The binder covers a surface of NusG made of strands and loops, where aromatic side chains and prolines lie among lysines and arginines. This transcription termination/antitermination protein comes from Coriobacteriia, and the design is an 86-residue helical minibinder that meets it mainly through helices 2 and 3. All structures and binding effects here are inferred by computation, and none has been measured.

Target: MWYVAQVQAGRESSTLEMCRRLVPPSVMEDCFMPEYEVMWKIRGEWRLVKRLLFPGYLFFVADDPEALHRELSKVPLPIRLLGNEENSFFPLTGKERDWFLSFMDGSHTVRMSEGVITGDKITVTRGPLMGFEGDIRKIDRHKRRAYLDVSLFGRTVPASVGLEIVRKSA

Starting design: MKFYLKNVEEEVAKKLKDYPNYLPLLMLFLEAFDQALEEGDFEEVEDVKKDFAEVLKMSKDKKEAAKFYKKAIQVFDEMIEAYKKQ

A model of the two together, with the target as the first chain:
Amino acid sequence: MWYVAQVQAGRESSTLEMCRRLVPPSVMEDCFMPEYEVMWKIRGEWRLVKRLLFPGYLFFVADDPEALHRELSKVPLPIRLLGNEENSFFPLTGKERDWFLSFMDGSHTVRMSEGVITGDKITVTRGPLMGFEGDIRKIDRHKRRAYLDVSLFGRTVPASVGLEIVRKSA
Amino acid sequence: MKFYLKNVEEEVAKKLKDYPNYLPLLMLFLEAFDQALEEGDFEEVEDVKKDFAEVLKMSKDKKEAAKFYKKAIQVFDEMIEAYKKQ
């Protein structure tokens, strides 16, 4: 099961490292922070970089959320395991987890997609956005970004992933 | 990361605690904004603010997005104030 915790934005890597060191493997099979590839302007040049897909959040693979919560409370950094209003810790749904598994590679990174635009229609020709064209809200060709809504945490989460349009025609 | 973004982390947590689902989008734009300020690229500073507003207009939940935008834009203003004080 995949569980999500809110952590301090800007401290995701150090919090992740601390969790890997302090949380027993019997409680936590894996923990990670999803990343995505994106073009980023640095000193006037566009470079391909990796950014956090969900700043302020860590993901945990575990079977027992109560045991996970107890071990996380021992970590000397702010970590809030997410749950419903009734004090239960909720895993990602099967659909949400399958979405991540279809998008991420083995390093938990969403790679750049490629697509073409014909008229006002986008077709993704390569990459994780293939088959998800209907979820794209906006494309920024200059910055090579697609903006979409992800169903996550029981809510709609606006997000961005990399998309390069390699051809546009009327 | 510049001190502008560090100063904003606490304000983001405080002002926007009711909008955790918008944090990923917000951080993308705040980081781009901070980078542009650091480099003195004021055309990009304005472009980032414009793009932030346009992306939120495309939200499925326009009412929530409008409420979020109203609070979130204050964070951009605070970054500009922090820039002016250095």

The starting design is the first incumbent, meaning the best design so far, from which each mutant is made. In the L23Q/E44D mutant, predicted recognition of the target is far poorer. Binder Leu23, on helix 2, only grazes target Pro55, Gly56 and Tyr57, while Glu44, on helix 3, forms a salt bridge with target Lys143. The mutant cannot be placed reliably, so I can only suggest that glutamine is too polar or aspartate too short.

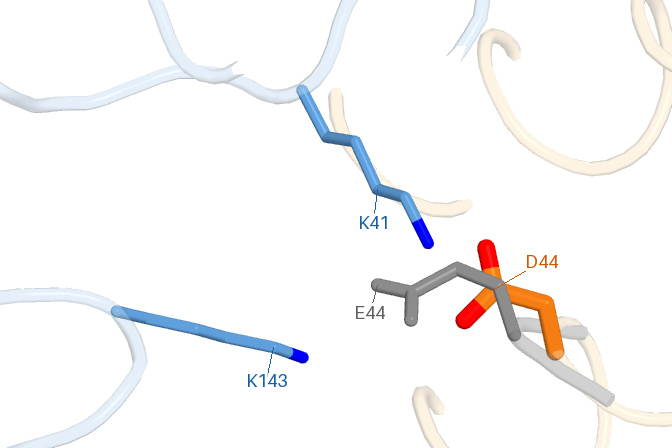
E44D beside target Lys41 and Lys143, with the mutant laid onto the incumbent's pose, the old side chain gray, the new one orange and target residues blue. Throughout, dashed lines are the polar contacts of just the one model drawn; some don't hold up in repeat predictions, and the text doesn't count them.

The effect of E31S/E44W/E54R/E64K on computed binding is a large reduction, with no dependable pose. In the incumbent, these glutamates pair with target Arg51, Lys143, Lys138 and Arg155, respectively. Removing two negative charges and reversing two others probably spoils the match to this basic surface.

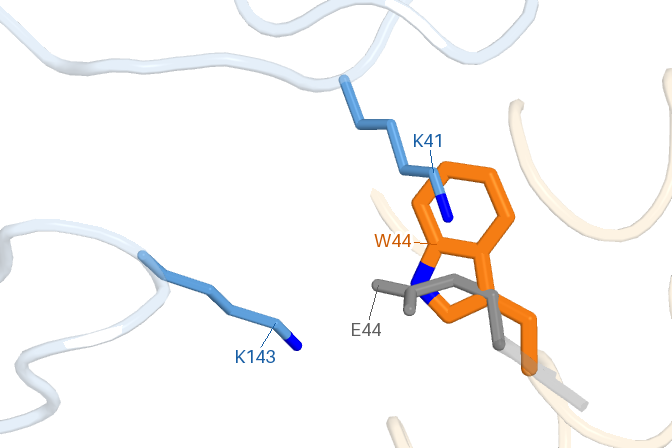
E44W laid onto the incumbent's pose, near target Lys41 and Lys143.

Judged against the incumbent, N21P/M27F/E39D confers diminished predicted binding. Binder Asn21 hydrogen-bonds to target Arg155 and the Thr156 backbone; proline gives up those bonds and lies against target Leu152, Phe153, Arg155 and Val157. Binder Phe27 still meets target Pro55, and Asp39 still holds target Arg43. The pose shifts, however, and binder Pro24 leaves target Pro55 and Val157, which may offset the new packing.

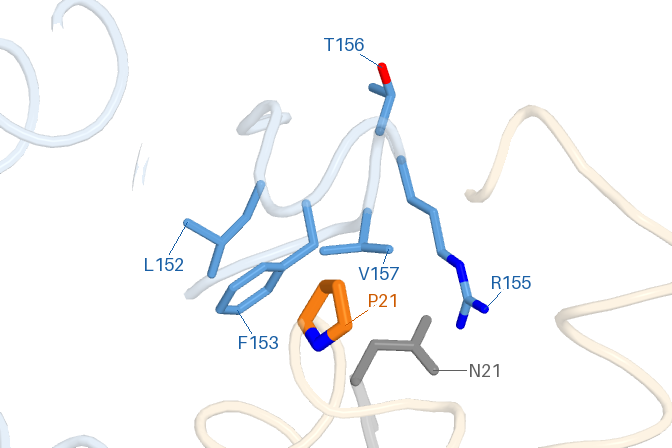
N21P with target Leu152, Phe153, Arg155, Thr156 and Val157.

In the D41E/D51E/E54D mutant, modelled recognition is much poorer, and no convincing complex emerges. The original acids form salt bridges with target Lys41, Lys143 and Lys138, respectively. Every charge is preserved, so side-chain length seems to matter somewhere in this set.

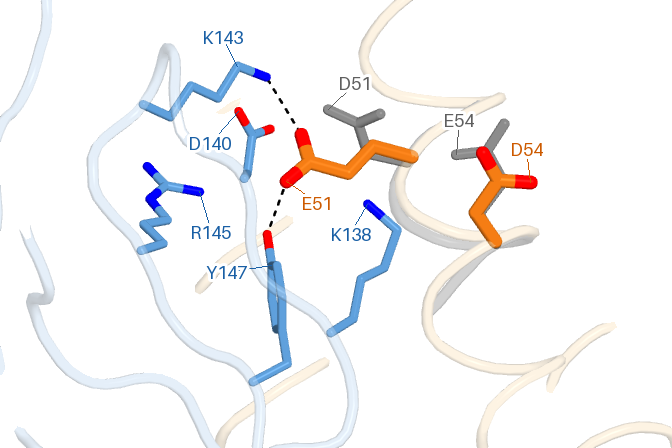
D51E and E54D near target Lys138, Asp140 and Lys143.

The predicted effect of E9M/P24V/E39L is a steep drop in binding. Binder Glu9 only brushes the target, but Pro24 nestles against target Phe54, Pro55 and Val157, and Glu39 hydrogen-bonds to the backbone of target Arg43. Losing the compact ring or the polar contact could be costly, though the mutant offers no trustworthy pose to check.

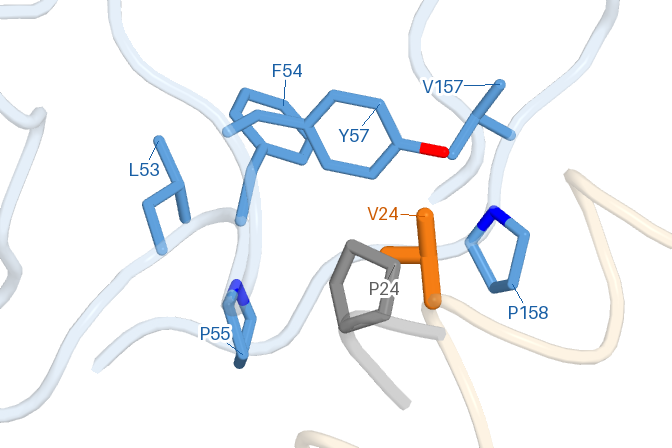
P24V among target Leu53, Phe54, Pro55 and Val157.

Against the incumbent, A13Q/A32E/E39D confers improved computed binding and is carried forward. On helix 1, where alanine makes no lasting contact, binder Gln13 reaches the backbone of target Val7 and Ala9 with hydrogen bonds. Binder Glu32 keeps alanine's contact with target Trp40 and adds salt bridges to target Lys143 and Arg145, although binder Asp47 loses its bridge to that lysine. Binder Asp39 preserves the existing contacts, so the other two substitutions look the likelier contributors, but neither is tested alone.

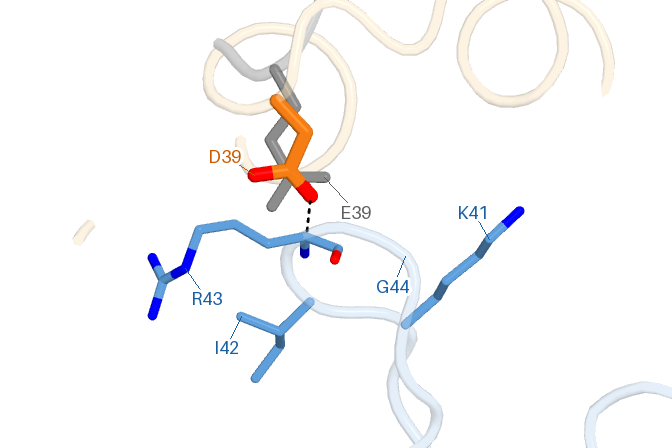
E39D beside target Lys41, Ile42, Arg43 and Gly44.

In the K2Y/E31K/E54D/V55Y mutant, recognition is predicted to be far poorer. Binder Lys31 still rests on target Trp40 but forfeits the salt bridge to target Arg51, a plausible source of the loss. Binder Tyr55 keeps target Tyr147 and trades Lys138 for Pro158. K2Y removes a positive charge near target Arg51, while binder position 54 scarcely reaches target Lys138 with either acid.

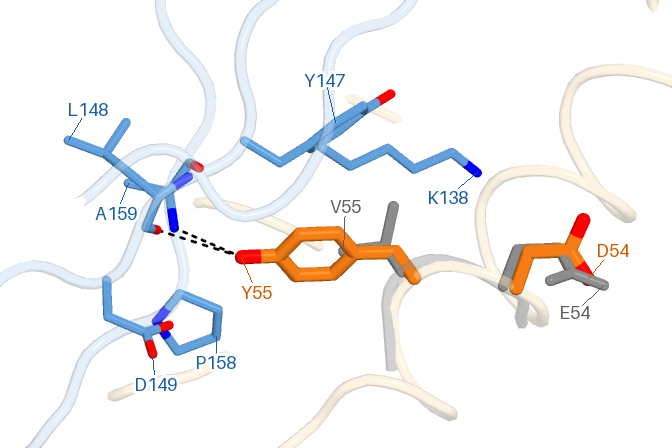
V55Y and E54D with target Lys138, Tyr147 and Pro158.

The effect of L23F/L25I on modelled binding is an improvement, making this the incumbent. Both sit on helix 2. Binder Phe23 settles against target Ala9 and Pro55, which leucine merely skims, and Ile25 adds target Ala159 to the existing contacts with Tyr147 and Pro158. Fuller nonpolar packing here probably outweighs the contacts lost elsewhere, though the credit cannot be divided.

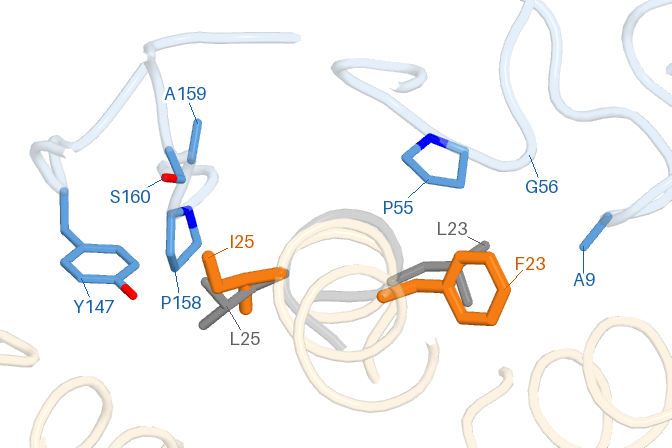
L25I and L23F with target Ala9, Pro55, Tyr147, Pro158 and Ala159.

Relative to that incumbent, D51S/S59Q confers essentially no change in predicted binding and is not kept. Binder Ser51 sheds both a likely repulsion from target Asp140 and a salt bridge to target Lys143, which may cancel. Binder Gln59, in a loop, gains a hydrogen bond to target Asp149 and contact with Pro158, while binder Phe23 loses target Pro55.

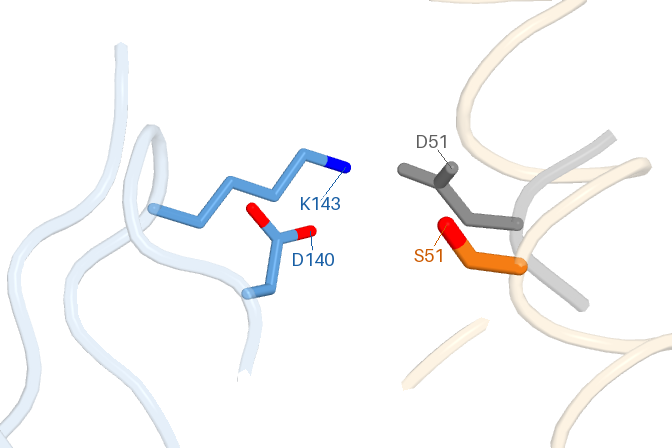
D51S near target Asp140 and Lys143.

In the K2F/N21P mutant, computed recognition is poorer. Binder position 2 has no persistent partner before or after. Binder Pro21 gains target Phe153 but surrenders asparagine's hydrogen bond to the target Thr156 backbone, possibly a poor exchange in this setting.

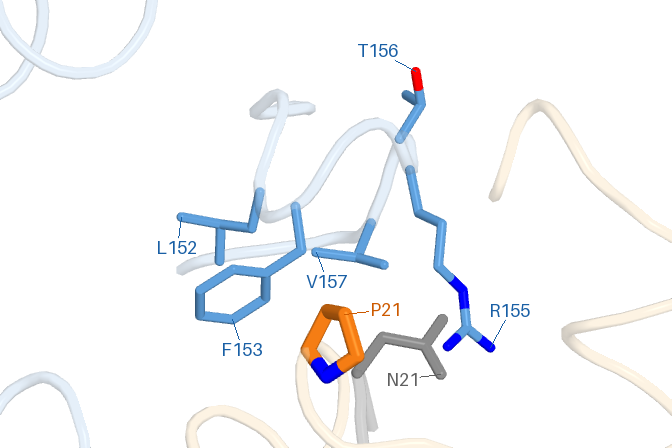
N21P beside target Phe153, Arg155, Thr156 and Val157.

The expected effect of P20E/N21P/K57A/M58I is stronger binding, and all four substitutions are kept. Binder Glu20 leans on target Tyr57 in place of a backbone hydrogen bond, and Pro21 fits against target Leu152, Phe153, Arg155 and Val157. Binder Ile58 adds packing against target Arg137 and Lys138, while Ala57 stays off the interface. The pose shifts, and binder Gln13 now hydrogen-bonds to target Gln6. Since N21P also appears in two losing mutants, its value seems to depend on its companions, or they supply the gain themselves.

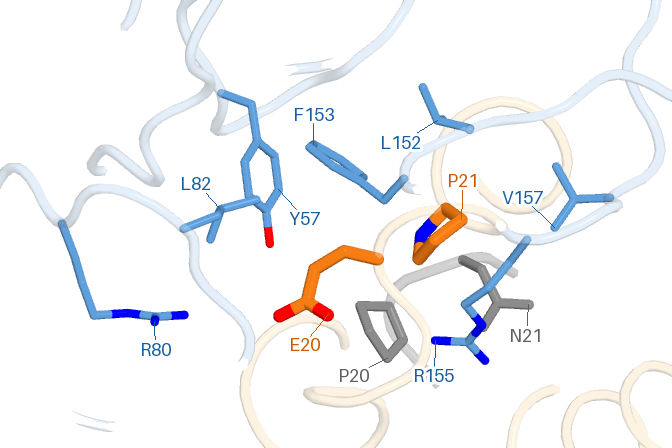
N21P and P20E with target Tyr57, Leu152, Phe153, Arg155 and Val157.

Judged against the new incumbent, K2F/E9K/L16F confers weaker predicted binding. Neither phenylalanine engages the target consistently, and binder Lys9 touches target Ala9 just as glutamate does. Contacts along helix 1 rearrange, with binder Glu10 gaining target Gln8 and binder Gln13 exchanging its bond to target Gln6 for one to the Val7 backbone. Binder Met1 also leaves target Trp40, and binder Pro21 leaves target Leu152.

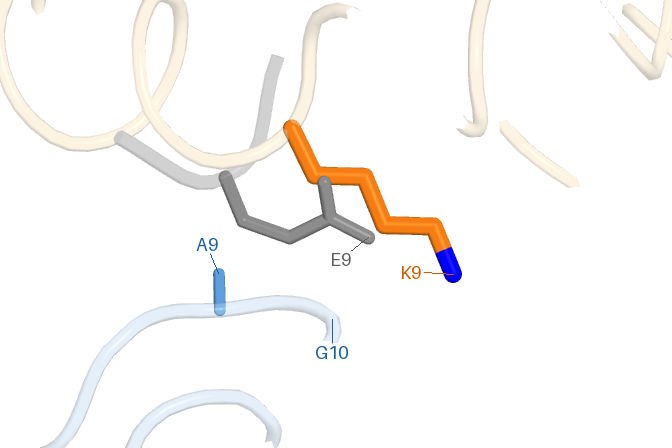
E9K beside target Ala9 and Gly10.

In the K2F/E9K mutant, modelled recognition is far poorer than the incumbent's. Binder Lys9 retains target Ala9, but binder Gln13 again switches partners, Met1 loses target Trp40, and binder Phe23 loses target Phe54. Only L16F separates this from the previous mutant, so it appears to soften the damage, for reasons the contacts do not reveal.

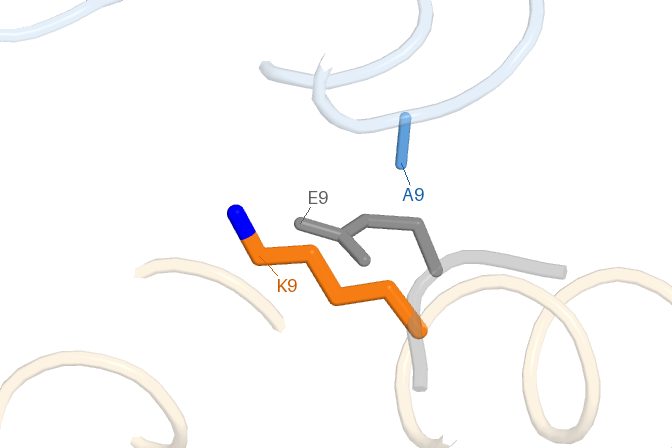
E9K with target Ala9.

The computed effect of F33Y/D51S is neutral, and the incumbent stays. Neither ring at binder position 33 makes a stable target contact. Binder Ser51 again gives up both the attraction to target Lys143 and the proximity to target Asp140, consistent with an even trade.

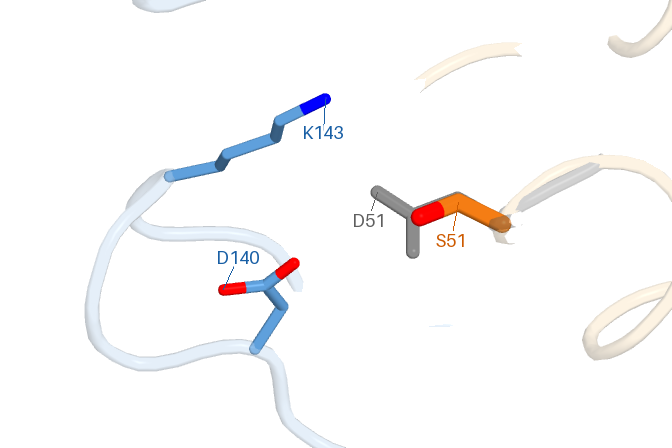
D51S with target Asp140 and Lys143.

Against the incumbent, K2F/A82V confers no appreciable change in predicted binding and is set aside. Both binder positions, one in the opening loop and one on helix 4, remain without a regular target partner. This tolerance of K2F points toward E9K and N21P as the liabilities in the earlier mutants that shared it.

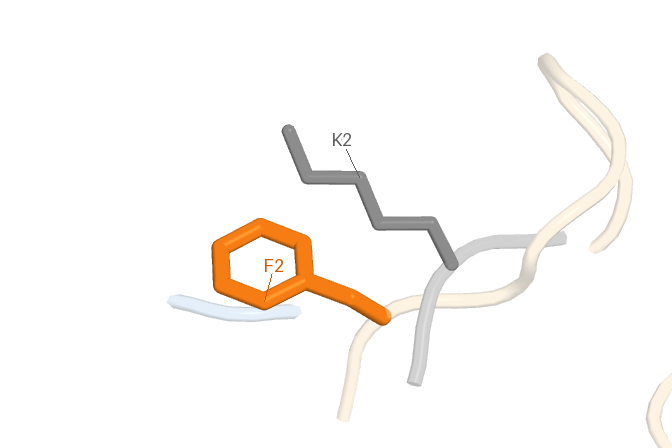
K2F, with no target residue close enough to draw.

The best design overall is thus the incumbent carrying A13Q, P20E, N21P, L23F, L25I, A32E, E39D, K57A and M58I. It is predicted to bind far better than the start, with a confidently modelled interface.

Final design: MKFYLKNVEEEVQKKLKDYEPYFPILMLFLEEFDQALEDGDFEEVEDVKKDFAEVLAISKDKKEAAKFYKKAIQVFDEMIEAYKKQ

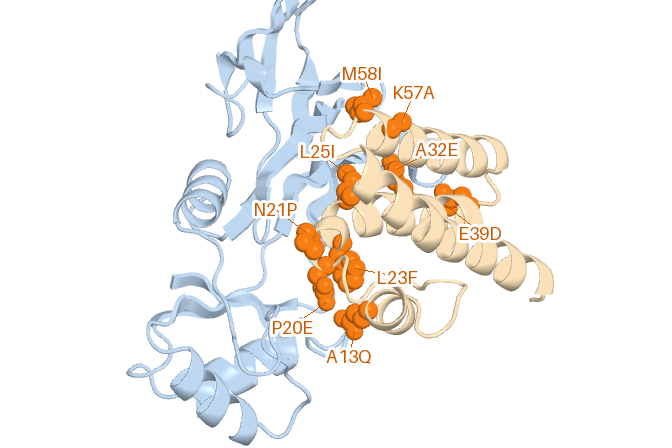
The final complex, with the target pale blue, the binder pale orange and side chains that differ from the start as orange spheres.

The predictions favor a binder whose helix 2 presents a closely fitted nonpolar face. Binder Phe23 and Pro24 cover the patch around target Phe54, while binder Ile25 and Phe29 meet target Tyr147, helped by Val55 on helix 3. Proline at binder position 21 is favored only in the combination with Glu20, Ala57 and Ile58. On helix 1, the favored designs carry a glutamine at position 13, long enough to hydrogen-bond to the target.

Around that face, the models favor acids: binder Glu31 for target Arg51, Glu32 for target Lys143 and Arg145, and binder Asp41, Glu44, Glu54 and Glu64 for the other basic side chains. Binder Asp51, close to a target acid, appears dispensable. The changes to avoid, all judged from combined substitutions, are reversing interface charges, including binder Glu9, altering the length of salt-bridging acids, replacing binder Pro24, and making binder position 23 polar.